A surface crowded with charges of both signs is a demanding one to recognize, because each charged group that a binder covers gives up water and needs something in return. The site studied here, on a hydrolase from Rhizobiaceae, was of this kind: arginines and aspartates lay among a few uncharged residues, spread over helices, strands and loops. The binder was a nanobody of 112 residues. Nothing was tested at the bench, and all structures and changes in binding described here were predictions of a model.

Target sequence: MFADDGKLLTRYDKRYLSSSELGGWYTPGLQPVTFQVDDYRFGCAVCIESQFPEIFAEYERLGVDAVLFSSYGIPPHFQIALQAHAGLNCVWVAAATPAQAAHEGAGGVIGPDGRWISRGSEALEPSLAVAMLDRADPAYEIPLQRARPWRAKARQGDIYREKLVDDPRSVDRSGY

Starting nanobody: EVQLVESGGGLVQAGGSLRLSCVASGIDFEYARLAWYRQPPGNERDWVATIVYDVPDYADSVKGRFTVSRDNAKNTLYLQMNSLEPEDTATYYCWDSKNRIWGQGTLVTVSS

Predicted starting complex, target first:
Amino acid sequence: MFADDGKLLTRYDKRYLSSSELGGWYTPGLQPVTFQVDDYRFGCAVCIESQFPEIFAEYERLGVDAVLFSSYGIPPHFQIALQAHAGLNCVWVAAATPAQAAHEGAGGVIGPDGRWISRGSEALEPSLAVAMLDRADPAYEIPLQRARPWRAKARQGDIYREKLVDDPRSVDRSGY
Amino acid sequence: EVQLVESGGGLVQAGGSLRLSCVASGIDFEYARLAWYRQPPGNERDWVATIVYDVPDYADSVKGRFTVSRDNAKNTLYLQMNSLEPEDTATYYCWDSKNRIWGQGTLVTVSS
Repeated sequence: MFADDGKLLTRYDKRYLSSSELGGWYTPGLQPVTFQVDDYRFGCAVCIESQFPEIFAEYERLGVDAVLFSSYGIPPHFQIALQAHAGLNCVWVAAATPAQAAHEGAGGVIGPDGRWISRGSEALEPSLAVAMLDRADPAYEIPLQRARPWRAKARQGDIYREKLVDDPRSVDRSGY
Repeated sequence: EVQLVESGGGLVQAGGSLRLSCVASGIDFEYARLAWYRQPPGNERDWVATIVYDVPDYADSVKGRFTVSRDNAKNTLYLQMNSLEPEDTATYYCWDSKNRIWGQGTLVTVSS
């Protein structure tokens, strides 16, 4: 990531490699990378990493607001996965692809409700997708003000402890 | 209703320290998105620091000198400011981005 003056701010190393990448010249990265633009926290994901829900769940636990995603092509099953990650973790996802690969699926921005806000072109020329990141946007009241806090509590498990029952039938599945 | 109340500002010599507090009420503090901003005289408000859960972040201009922290039991966000410089002179604000609410601010003046 580079600042507006061209200073290197940080570097993300791909953490989940394809089988061909792992068998070749590539070594996986070990750590998530986050950075700030004002009071918004960003994470990074690359290519095949769209297929690993644990990466996006980790970013949710790190308090990430938006994930920057890049890939050479964004095929339909990547698009489905990215939308699910945005909706499940209540984060924006900004997806970019080179213009020469945009015919496989354009880049764009996905809201924390899992819906596309804006899309780039599928043409063989540069294009932009623009979106406003705003936690107070009424369109995202449900995902940001209700769902994300509740899911964070639920993922800890403590809110379910009072509903647990000590019933042998709940642990013994051998009976009729 | 949401309320944010800052305190701890004042006049301090360059190289000195101050600790700011922001007491929040009417919000779910543990999951709130609170940040410190500052407004230098005659300028726009600039982001200073954020802490989300236990992960802090800082503007480059204050990194290494300022420390943001919070106390969930007291619903309080803190900003420890060390090695203060005259350029740190500003009104410091607590910001709740989910509710679009600013505190009233606390003035910090750093004399050379």

Residues were numbered sequentially along each chain, without an antibody numbering scheme. At the outset, the nanobody's CDR1 reached target K153, D65 and D39, its CDR2 lay over Q36, R41 and G63, and its CDR3 met D134, R135 and Q145. Framework residues Y37 and W47 also touched target D39. Each mutant was made from, and compared with, the baseline, meaning the best design up to that point. Replacements always refer to the nanobody.

S97I, in CDR3, gave a large predicted loss. The serine had formed a hydrogen bond with target R135, whereas the mutant could not be placed on the target with confidence. Isoleucine is bulkier and has no hydroxyl, so it probably offered the arginine an obstacle in place of a partner. Serine stayed.

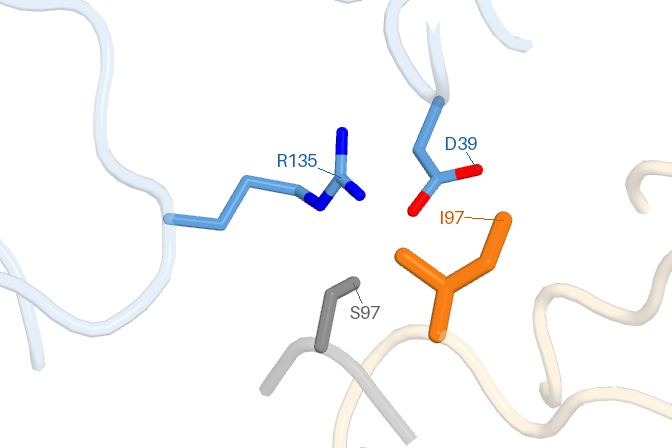
S97I beside target D39 and R135, with the old side chain gray, the new one orange and target residues blue, as in all the close-ups. The close-ups each come from a single predicted structure, whose polar contacts are dashed; the text goes by what most predictions agree on, which may be fewer bonds.

For Y31R, in CDR1, the predicted effect was negative. The tyrosine ring had rested on target P149, A152 and K153. Arginine kept only the contact with P149 and brought its positive charge near that of K153. Poorer packing and repulsion were both plausible causes, and the baseline was unchanged.

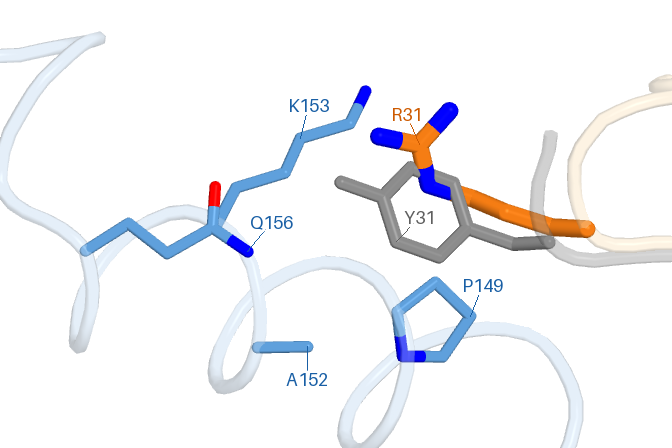
Y31R with target P149, A152, K153 and Q156.

A large predicted loss followed V52I, in CDR2. The valine had lain against target R41, and with isoleucine no reliable binding arrangement emerged. Since the replacement added just one carbon, the position seemed sensitive to small differences in shape. It was not adopted.

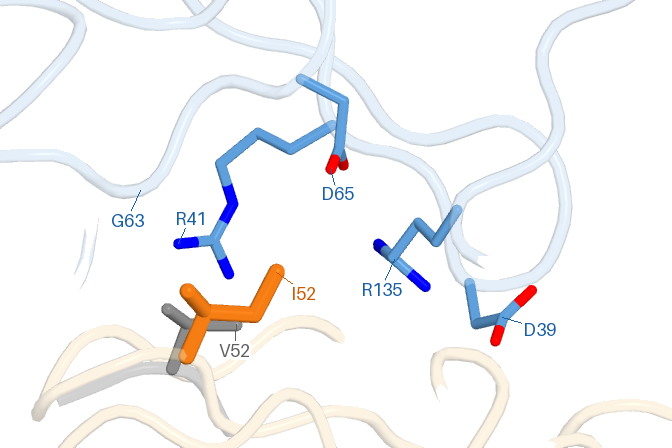
V52I among target D39, R41, G63, D65 and R135.

V52N also had a strongly negative predicted effect and was set aside. Asparagine is close to valine in size but ends in a polar amide, perhaps a poor substitute for the hydrocarbon that had touched target R41. The model settled on no dependable complex, so any new contacts remained unknown.

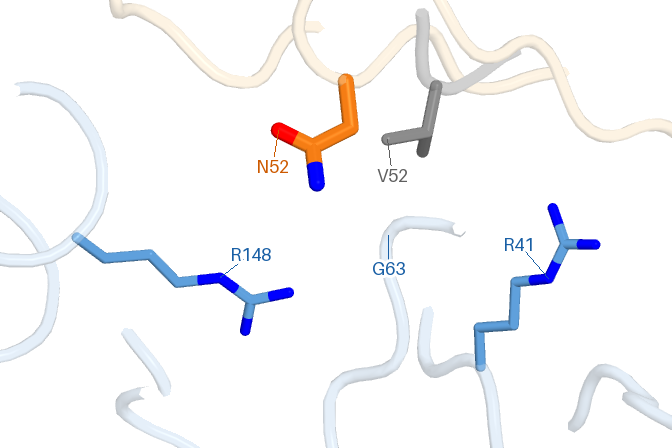
V52N near target R41, G63 and R148.

P56L, further along CDR2, produced a large predicted loss. The proline had only grazed target R41, yet the mutant's position on the target became uncertain. So light a contact did not explain the result. Proline restricts the backbone and may have held its neighbors in a useful shape; it was retained.

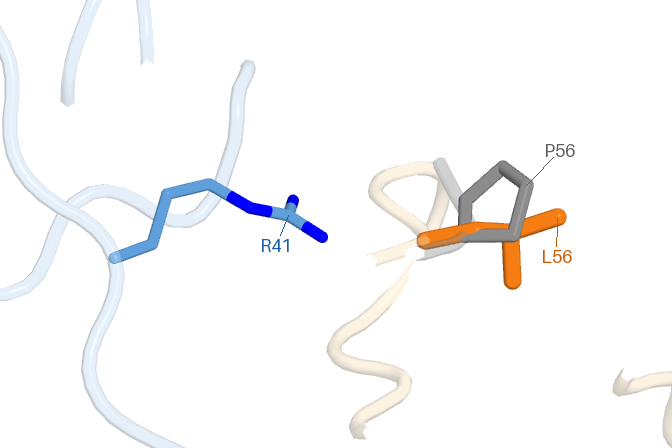
P56L near target R41, with the mutant laid onto the earlier design's pose.

The predicted effect of V55A, in the same loop, was strongly negative. V55 had both packed against target R41 and hydrogen-bonded to it through the backbone, while the alanine mutant yielded no trustworthy complex. Alanine can make the same backbone bond, which suggested that valine's two additional methyl groups mattered, for packing or for local shape. The baseline kept valine.

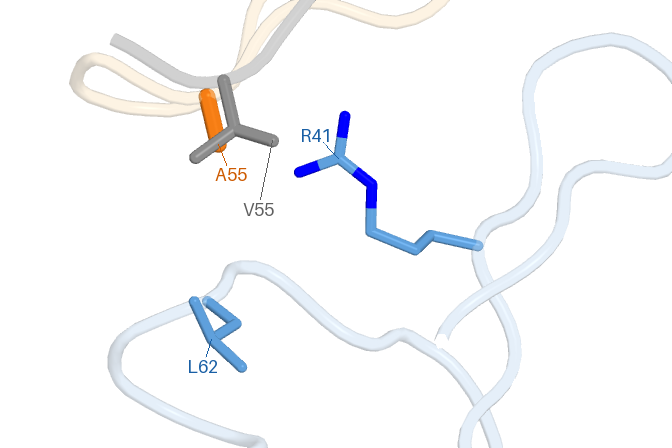
V55A with target R41 and L62.

V52L+Y58V+K98A, spanning CDR2 and CDR3, brought a predicted gain and became the baseline. The nanobody shifted on the target. L52 lay against target G63, where valine had touched R41. V58 made a backbone hydrogen bond to target Q36, whereas the tyrosine had lacked any lasting contact. A98 kept the lysine's backbone hydrogen bond to target Q145 but gave up its packing on R135 and Q145.

Elsewhere, nanobody Y53 gained packing and a hydrogen bond with target E60, and D28 packed against target K153, while A35 and Y37 lost hold of target D39. Removing a lysine from beside an arginine may have eased repulsion, but with three replacements and a new pose, none could be given the credit alone.

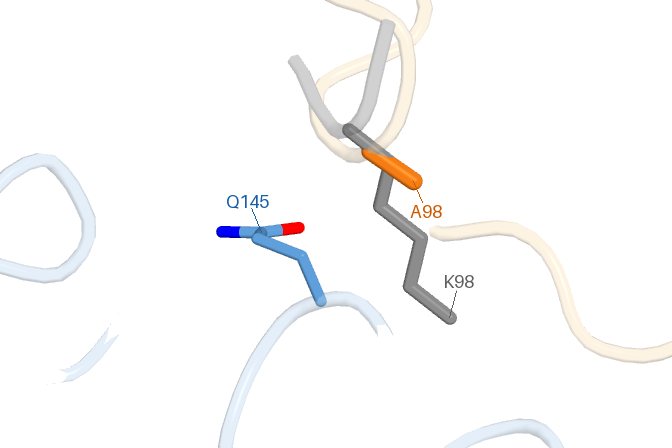
K98A and target Q145, with the old binder laid onto the new pose.

Y31F left predicted binding essentially unchanged and was not carried forward. Phenylalanine covered the same target residues as tyrosine in this baseline, namely P149, A152, K153 and Q156, and nanobody E30 added a hydrogen bond to Q156. Taken with Y31R, this implied that the ring did the work and the hydroxyl was dispensable.

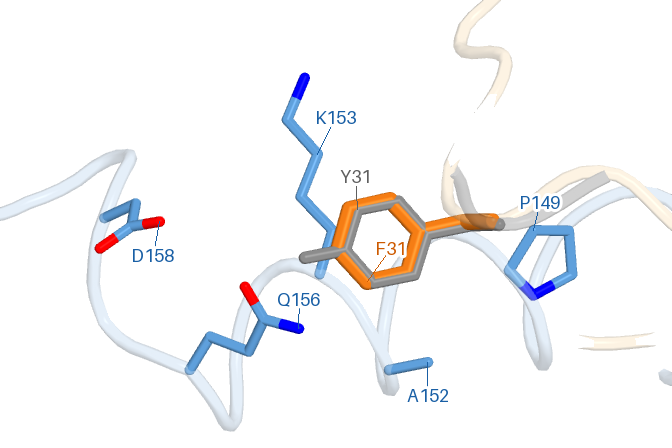
Y31F with target P149, A152, K153, Q156 and D158.

With L52V, which restored the original CDR2 residue, the predicted effect was positive. Valine rested on target G63 as leucine had, and nanobody A35 and Y37 recovered their contacts with target D39, including the tyrosine's hydrogen bond. In exchange, nanobody D28 lost its packing on target K153, and P56 and D57 lost a backbone hydrogen bond and a salt bridge, respectively, to target R41. The smaller residue may have let the nanobody seat better against D39. This mutant became the baseline, and it suggested that the earlier gain had come from Y58V, K98A or both.

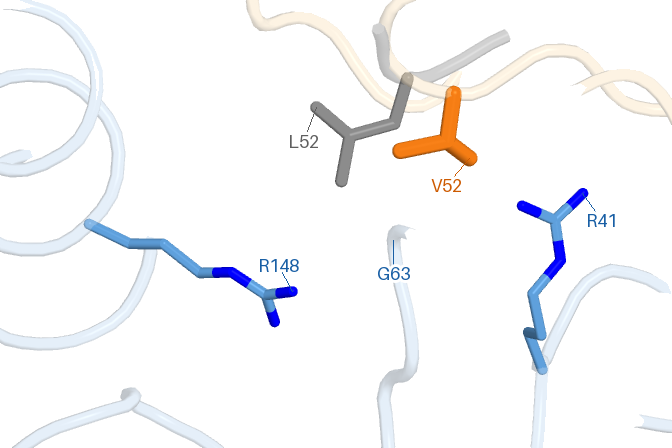
L52V near target R41, G63 and R148.

D57T, in CDR2, led to a large predicted loss and was dropped. The aspartate had been touching target Q36, and the threonine mutant had no well-defined placement. Although the salt bridge to target R41 was absent from this baseline, a negative charge near that arginine may still have helped. Threonine's branched shape could also have disturbed the local backbone.

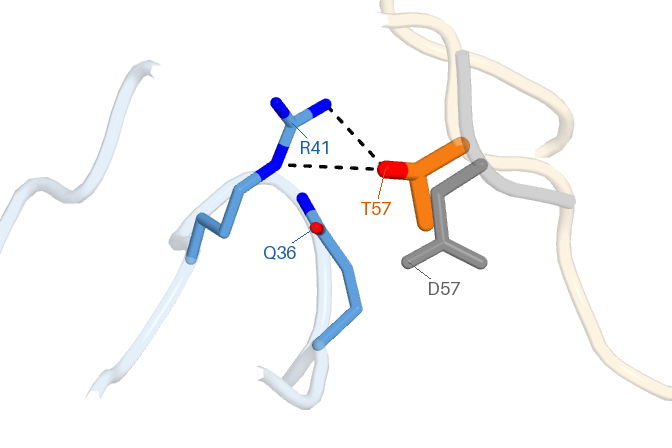
D57T with target Q36 and R41.

For R100N, in CDR3, the predicted loss was large. Arginine had formed a salt bridge with target D134 and leaned on A136; without it, the model could not dock the nanobody convincingly. Asparagine is short and neutral, and presumably had neither the reach nor the charge required. R100 remained.

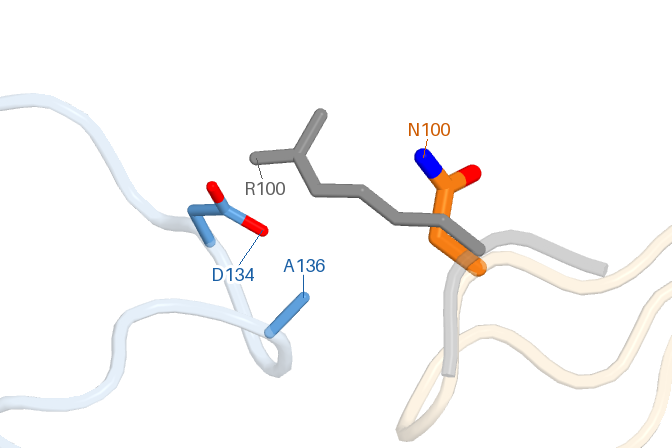
R100N near target D134 and A136, with the mutant laid onto the earlier design's pose.

R33H, in CDR1, had a strongly negative predicted effect. The arginine had made a salt bridge with target D65, hydrogen-bonded to the backbone of G63 and packed on R135, despite the positive charges of R135 and R148 nearby. Histidine made no persistent contact, and the pose moved. The arginine's bonds apparently outweighed the repulsion, and it was kept.

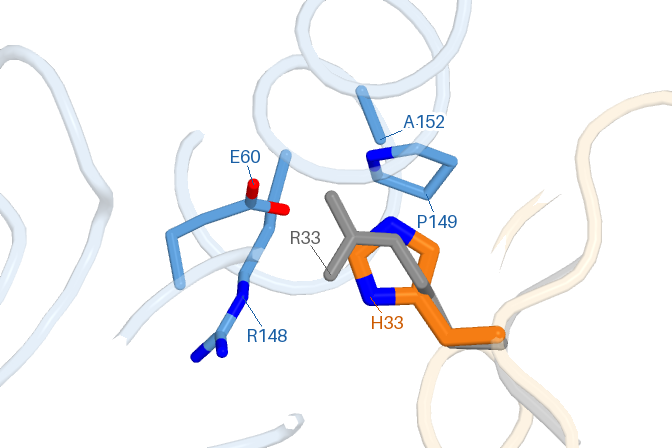
R33H with target E60, R148, P149 and A152, the old binder laid onto the new pose.

Y53F, in CDR2, resulted in a predicted loss and was not retained. Tyrosine had hydrogen-bonded to target E60 and packed against R61 and G63, while phenylalanine touched only G63. Unlike the hydroxyl at nanobody position 31, this one had a carboxylate partner, and it probably helped to hold the ring in place.

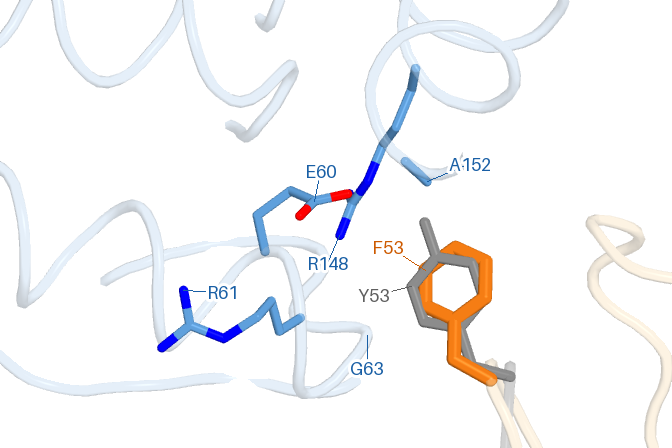
Y53F among target E60, R61, G63, R148 and A152.

The predicted effect of S97E was strongly negative. Glutamate replaced the serine's hydrogen bond to target R135 with a salt bridge and packing. Nanobody P56 and D57 also regained their bonds to target R41, and A98 packed on target Q145. However, nanobody A35 and Y37 lost their packing on target D39, and Y53 lost its packing on target G63. As with isoleucine, a larger side chain may have fitted poorly here, even with a complementary charge. The baseline kept serine.

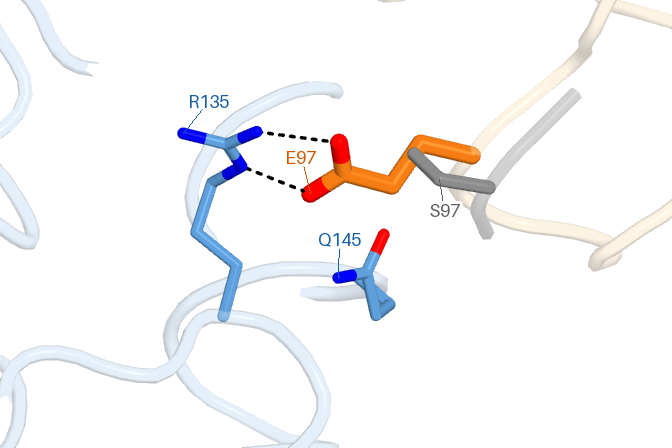
S97E with target R135 and Q145, the old binder laid onto the new pose.

V52A caused a large predicted loss. Where valine had packed on target G63, alanine merely brushed G63 and R41. Nanobody Y31 lost contact with target P149, as did A35 with target D39. New bonds from nanobody W47, Y53 and D57, to the target's D38 backbone, R148 and R41 respectively, did not compensate. Valine stayed, apparently the best match for this space among the residues tried.

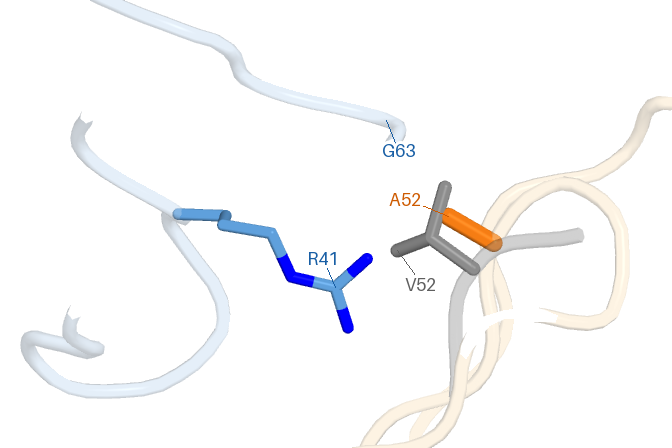
V52A with target R41 and G63.

A large predicted loss accompanied R33Y, which was discarded. The arginine's links to target D65, G63 and R135 gave way to a complex too uncertain to interpret. Tyrosine offers length and a hydrogen-bonding group but no positive charge. Together with R33H, this pointed to a need for a long cation that could reach D65.

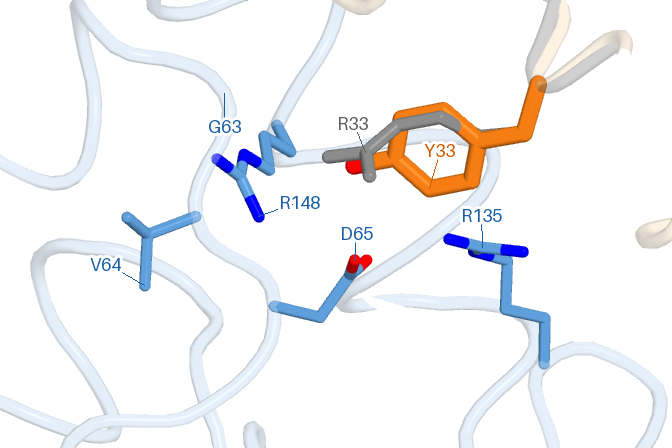
R33Y near target G63, V64, D65, R135 and R148, with the mutant laid onto the earlier design's pose.

A98L, in CDR3, gave a predicted gain and was taken into the baseline. Alanine had by now been only in glancing contact with target R135, A136 and Q145. Leucine packed against R135 and made the backbone hydrogen bond to Q145, while nanobody D57 recovered its salt bridge with target R41. Arginine has a hydrocarbon stem and a flat face, and leucine probably used that surface without bringing the like charge of the original lysine.

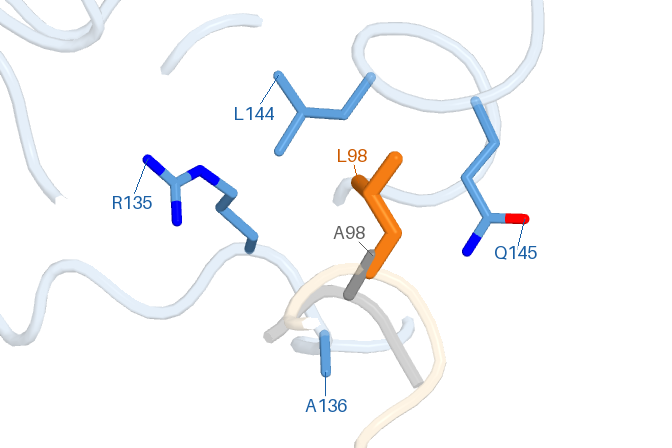
A98L among target R135, A136, L144 and Q145.

For L98F the predicted effect was positive, and the mutant became the baseline. Phenylalanine kept the packing on target R135 and extended it to L144 and Q145, although the backbone hydrogen bond disappeared. Nanobody Y53 gained a hydrogen bond to target R148, and D57 lost its salt bridge with target R41. The broader ring likely filled the site more completely, and aromatic faces generally pair well with arginine.

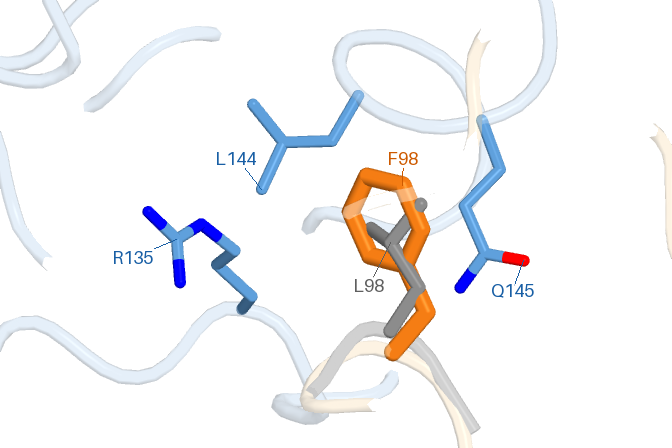
L98F with target R135, L144 and Q145.

This mutant was the best design overall, with a large predicted gain over the start and a confidently modelled interface. Its net difference from the starting nanobody was only Y58V+K98F.

Final nanobody: EVQLVESGGGLVQAGGSLRLSCVASGIDFEYARLAWYRQPPGNERDWVATIVYDVPDVADSVKGRFTVSRDNAKNTLYLQMNSLEPEDTATYYCWDSFNRIWGQGTLVTVSS

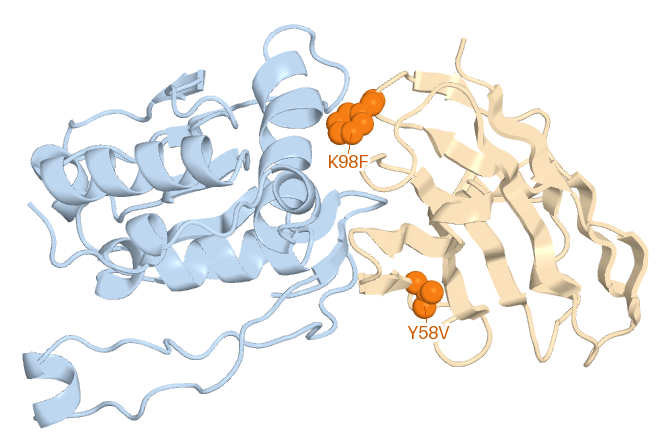
The whole final complex, with the target pale blue, the binder pale orange and the side chains that differ from the start shown as orange spheres.

Against this target, the predictions favored long positive side chains opposite two aspartates: nanobody R33 for target D65, and R100 for target D134. They favored an aromatic ring at nanobody position 31, over target P149, A152 and K153, and a large uncharged residue at 98, best of all phenylalanine, against target R135, L144 and Q145. Hydroxyls were preferred at nanobody Y53, for target E60 and R148, and at the small S97, for target R135. CDR2 did best with valine at 52 and 55, proline at 56 and aspartate at 57; V58 was carried along but never tested alone. Nanobody A35, Y37, W47 and W95 surrounded target D39, and D28 paired with target K153, though none of these was varied.

The predictions argued against removing either anchoring arginine, placing a positive charge at nanobody position 31, enlarging 97, or changing the size of 52 in either direction. They also gave no reason to pursue a salt bridge at the expense of fit, since added bridges appeared in both better and worse mutants.